# Shaping a minibinder, substitution by substitution

Our target is the ATP phosphoribosyltransferase regulatory subunit from Clostridiaceae.

Target sequence: MIKCNKLVYKIKGVIKISNVIPEGTRDFTIDECIKRRRIVDKVTDIFDKWGYSEISTPTIEYYETFNHKSQSLKEEEMYKFFDNRGRILVLRPDMTVPVARMINTKFRDISLPVKLYYSEKVFRVHEILEGKKNEYLDCGIEFVGLDGKNIDLEVLVTAIETLKAIGNKKFKIEIGNVNISKAALSGIGINGVEKKVIMNLINNKSLISLKEALELLDISEENKEFLNKLPWLFGGYEMIEKAKQLSVNKNMTESIIYLEDLYLSLKELGYEKYITVDLSMVPRVDYYSGIIFKGYIDGIGKAILRGGRYNGLLKNFGQDKPAIGFSIDINELININYNNKNKYLEVTIDNNNPISMLKEAIIKTNEGKRVNIKYKNK

Starting minibinder sequence: SSEEKRRREAWAREYVKNFLRETGVATDAEADANRKMEEYLNIPLHRRLAYRKWRVLFGDGSGDDDD

Every structure here is a model, and every verdict on binding is a prediction drawn from it, with nothing measured.

## 1. E14S

We begin with E14S, in the binder's first helix. The starting design has no reliable placement on the target, so we can't say what E14 touches.

So here's the deal with E14S: it is predicted to bind better. The binder now settles into place, with S14 just grazing the target's G301. A small side chain probably fits beside that loop more easily than a long, charged one. This candidate becomes the current lead.

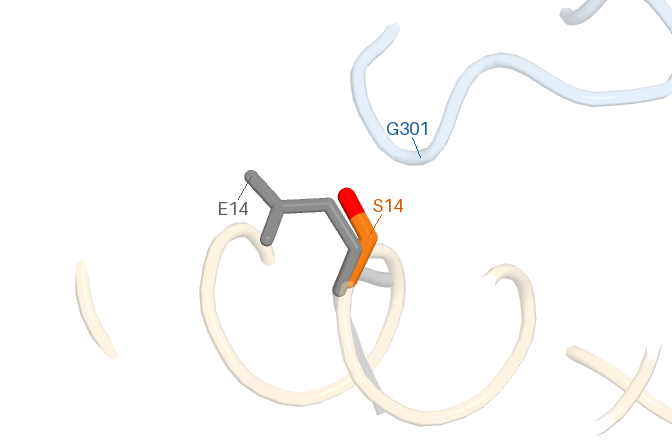
E14S beside target G301, with the old side chain in gray, the new one in orange and the target in blue. These views use one predicted model apiece and draw its polar contacts as dashes; the text counts only contacts that most of the models share.

## 2. F58D

Next is F58D, in the binder's third helix, where the phenylalanine rests against the target's F171, K172, Y296 and I297.

Against the target, this candidate performs far worse in the prediction than the current lead. It finds no dependable binding position. Beyond the loss of the ring, a negative charge may be unwelcome near the target's D298. We keep F58.

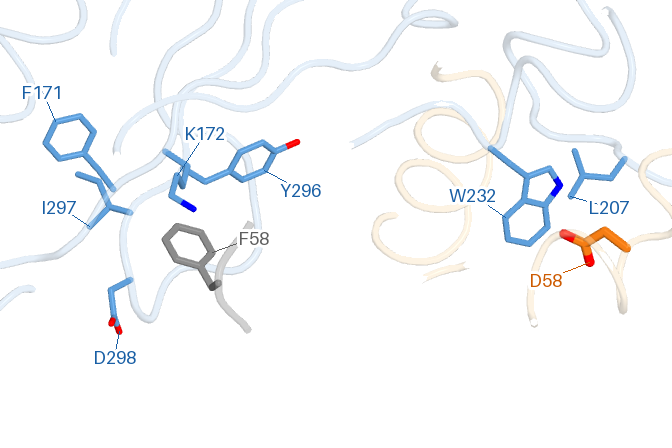
F58D laid onto the earlier design's pose, with target F171, K172, Y296, I297 and D298.

## 3. R52F

In the same helix, R52 lies against the target's W232 and F234. R52F gives those aromatic residues an aromatic neighbor.

Introduce R52F and what you get is a decline in predicted binding. The binder's placement becomes uncertain. Perhaps a rigid ring cannot replace arginine's flexible reach and hydrogen-bonding tip. R52 stays.

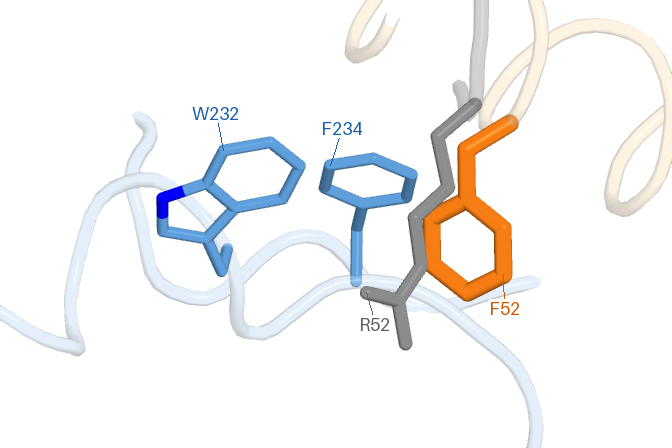
R52F with target W232 and F234.

## 4. E30L

E30L trades a charge for a hydrophobic side chain in the binder's second helix, where E30 makes no lasting contact with the target.

Of the two, the current lead and E30L, neither is the clearly better binder in the model. Leucine makes no lasting contact either, which likely explains why. We leave E30 alone.

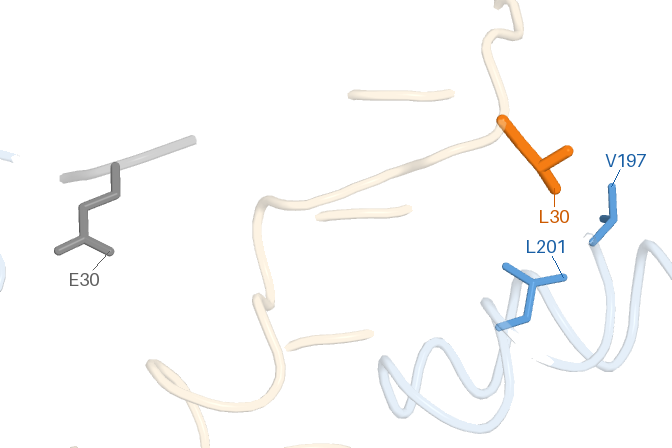
E30L, with the old binder laid onto the new pose and target V197 and L201 drawn.

## 5. E22D

Back in the first helix, the binder's E22 forms salt bridges with the target's K294 and R306. E22D keeps the charge and shortens the side chain by one carbon.

Here's the deal with E22D: predicted binding is about the same. Aspartate retains only the bridge to R306, suggesting that the one to K294 is dispensable. The current lead keeps E22.

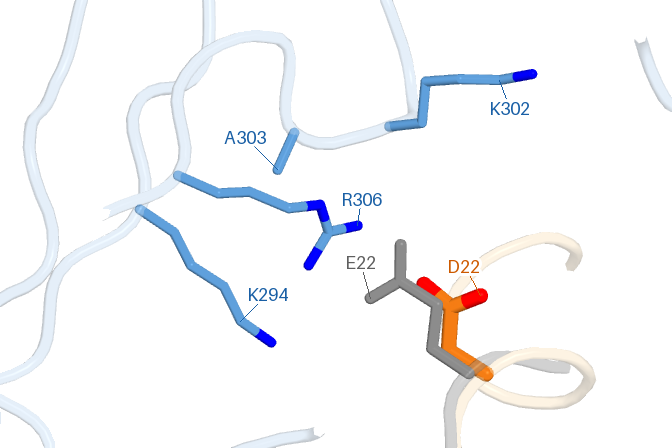
E22D with target K294, K302, A303 and R306.

## 6. S14Y and E38S

This candidate pairs S14Y with E38S. The binder's S14 brushes the target's G301, while its second-helix E38 hydrogen-bonds to target S209 and sits near the like charge of target E212.

Against the target, the pair is predicted to perform worse than the current lead. No convincing arrangement emerges. Tyrosine may crowd the loop, or serine may fall short of S209, but we can't separate the effects. Neither substitution is kept.

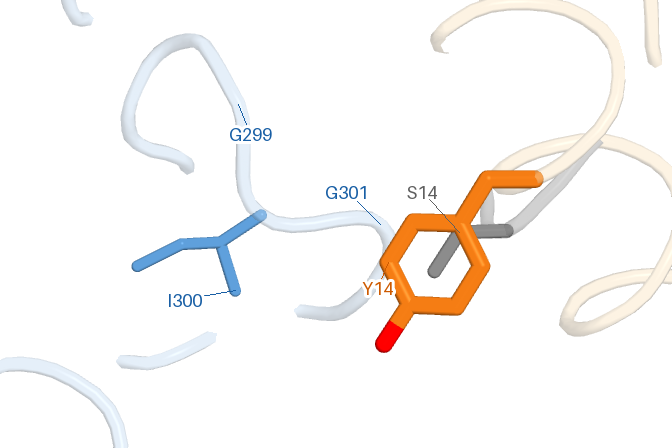
S14Y with target G299, I300 and G301.

## 7. R7W

Now consider R7W, early in the binder's first helix, where arginine forms a salt bridge with the target's D298.

Introduce R7W and you get weaker predicted binding. The model no longer places the binder with confidence. Tryptophan cannot supply a positive charge, so the missing bridge is a plausible cause. We retain R7.

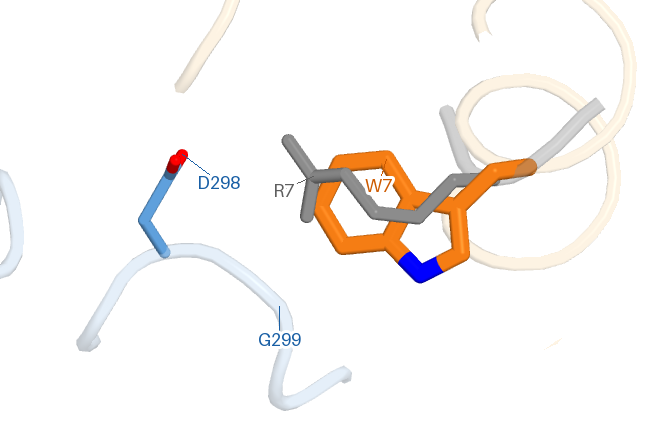
R7W with target D298 and G299.

## 8. F19L

The binder's F19, also in the first helix, leans on the target's K205. F19L keeps the position hydrophobic but makes it smaller.

Of the two, the current lead and F19L, the better predicted binder is the candidate, by a wide margin. L19 touches both N204 and K205 on the target.

Other contacts shift too. The binder's T23 now meets target N203, and its D28 hydrogen-bonds to target H126. Its W11 moves from target D298 to G301, which the binder's Y15 and N18 no longer touch. Leucine may be letting the whole binder seat itself more comfortably. This is our new current lead.

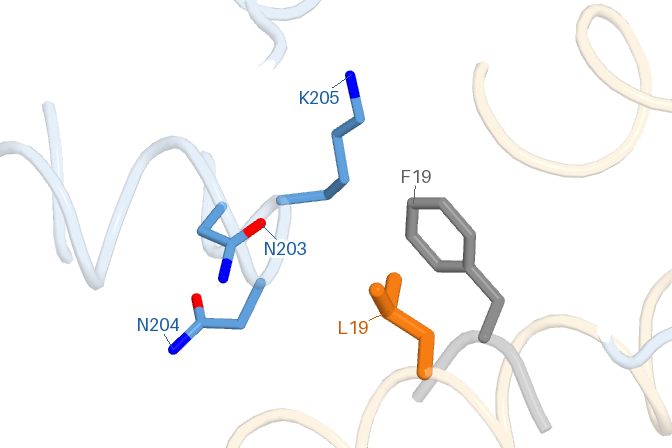
F19L with target N203, N204 and K205.

## 9. L49V

L49V shortens a side chain in the binder's third helix that nestles among the target's K205, L207, W232 and F234.

So here's the deal with L49V: it is expected to bind far worse. The binder loses its well-defined position. Valine probably can't reach far enough into this largely hydrophobic patch, and it suits a helix less well than leucine. We discard it.

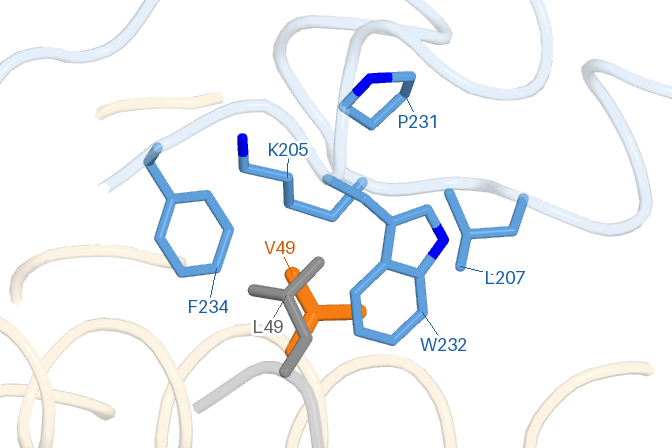
L49V with target K205, L207, P231, W232 and F234.

## 10. F58V

With F58V we return to the binder's F58, which now touches the target's K170, F171, Y296, I297 and D298.

Against the target, this candidate is computed to perform far worse than the current lead. There is no trustworthy pose to inspect. Valine branches right beside the backbone, which may be awkward here, and being hydrophobic is apparently not enough. F58 remains.

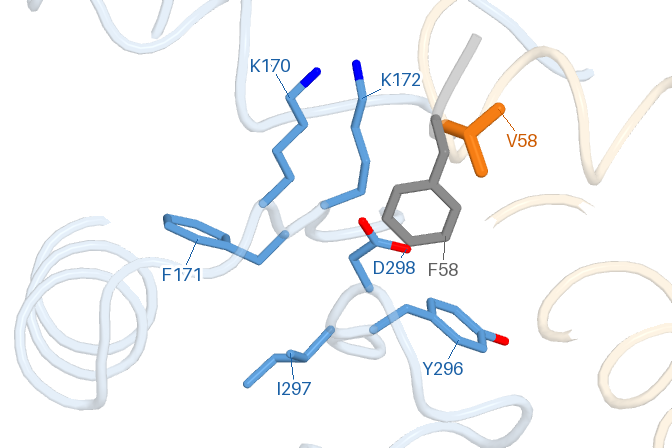
F58V with target K170, F171, Y296, I297 and D298.

## 11. A29D and F58M

Here A29D and F58M come together. A29, in a binder loop, touches the target's I128, while the binder's F58 spans target K170, F171 and Y296 through D298.

Introduce both and what you get is essentially no shift in predicted binding. D29 loses the I128 contact and lies near the like charge of target E130. M58 keeps only the contacts from Y296 through D298, and the binder's L57 moves from target K172 to E174, giving up a backbone hydrogen bond.

Flexible methionine may be an adequate stand-in, though the substitutions could be masking each other. Neither goes forward.

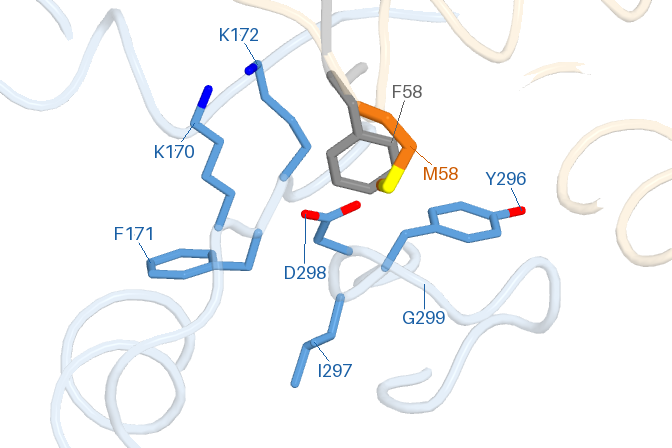
F58M with target K170, F171, K172, Y296, I297 and D298.

## 12. L45E and L49F

L45E and L49F both fall in the binder's third helix. Each leucine touches the target's L207 and W232, and L49 also reaches target K205 and F234.

Between the current lead and this candidate, the better predicted binder is the candidate. E45 keeps the old contacts, adds target I208 and forms a salt bridge with target K211. F49 keeps its neighbors and adds target P231. The binder's K53 also no longer sits close to the like charge of target K205.

The ring probably fills the patch more fully, while glutamate packs with its stem and pairs with its tip. We can't credit either alone, and both enter the current lead.

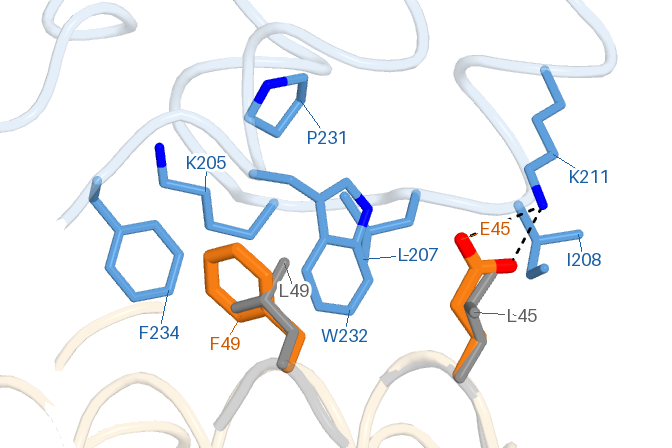
L45E and L49F with target K205, L207, I208, K211, P231, W232 and F234.

## 13. V56E

Further along that helix comes V56E. The binder's V56 sits against target F234, G235 and T276, and its backbone hydrogen-bonds to target K172.

The deal with V56E is that modelled binding stays about the same. E56 still touches F234 and G235, but loses the other contacts and approaches the negative charge of target E238. The contacts don't explain why this costs so little. We stay with V56.

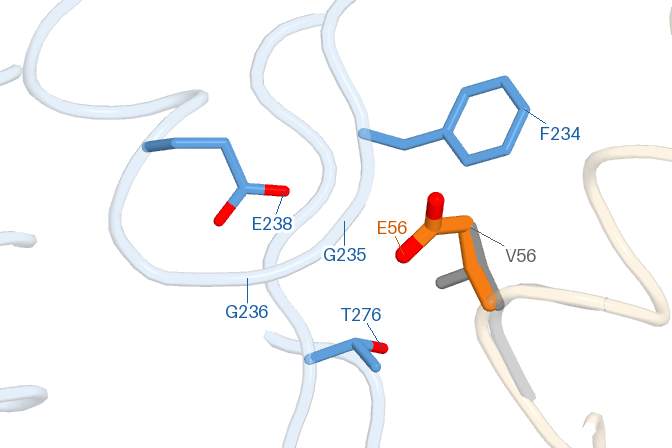
V56E with target F234, G235, E238 and T276.

## 14. N18E

N18E adds a negative charge to the binder's first helix, where asparagine rests against the target's K302.

Against the target, N18E is predicted to perform on par with the current lead. E18 touches K302 without forming a salt bridge, which may be why the charge brings no benefit. The binder's W11 and Y15 gain contacts with target I300 and G301, respectively, to no evident effect. We keep N18.

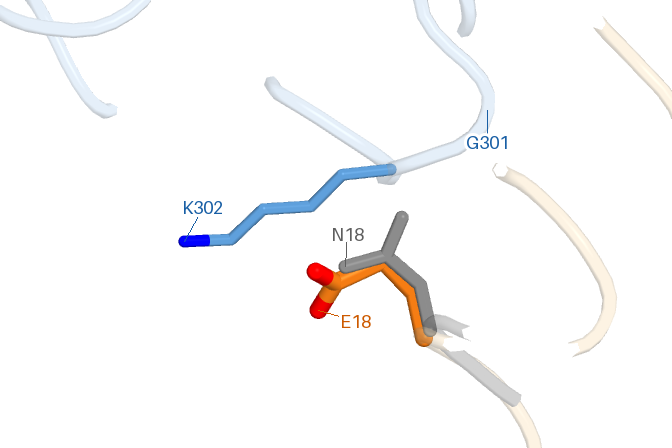
N18E with target G301 and K302.

## 15. F58N

F58N replaces the binder's ring with a small, neutral amide. F58 touches the target's K170, F171, Y296, I297 and D298, with a backbone hydrogen bond to K170.

Introduce F58N and you get no real change in predicted binding. N58 exchanges those contacts for a hydrogen bond to the backbone of target G299. On the binder, W11 gains target I300, L57 moves from target K172 to E174, and S14 loses a hydrogen bond to the backbone of target G301.

So a ring isn't essential in this setting. The new hydrogen bond may compensate, or the binder's E45 and F49 may make the loss easier to absorb. The current lead stands.

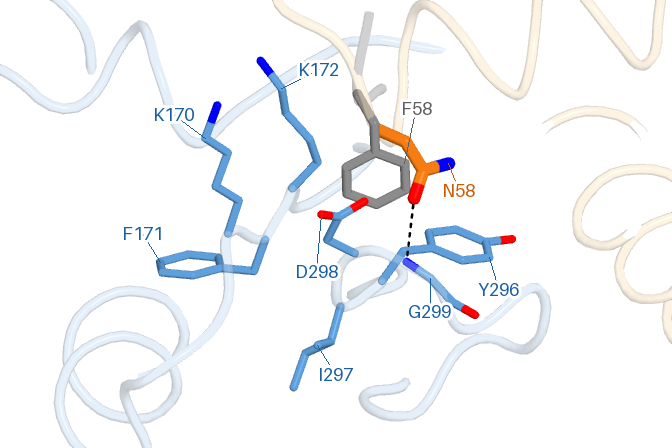
F58N with target K170, F171, Y296, I297, D298 and G299.

## What this target wants

The best design carries E14S, F19L, L45E and L49F, and is predicted to bind far better than the start.

Final sequence: SSEEKRRREAWARSYVKNLLRETGVATDAEADANRKMEEYLNIPEHRRFAYRKWRVLFGDGSGDDDD

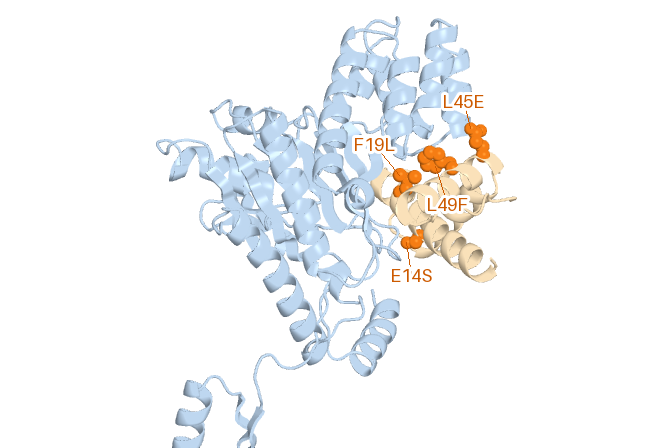
The whole final complex, with the target in pale blue, the binder in pale orange and side chains that differ from the start as orange spheres.

The binder's first and third helices carry most of the modelled interface. On the third, the predictions favor a large hydrophobic residue at 49 against target L207, W232 and F234, together with glutamate at 45 beside target K211. They favor arginine at 52, which in the final model hydrogen-bonds to the backbone of target W232 and F234. Next door, the binder's K53 bridges to target E174 and D278, though no substitution tests it.

On the first helix, the predictions favor arginine at 7 for target D298, a small residue at 14 beside target G301, and leucine at 19 against target N204 and K205. Either acidic side chain at 22 can pair with target R306.

Binder position 58 is subtler: phenylalanine serves, and methionine and asparagine are tolerated in the settings tried, but aspartate and valine are strongly disfavored. The predictions also steer us away from shrinking position 49 to valine, and from trading the arginines at 7 and 52 for aromatic rings.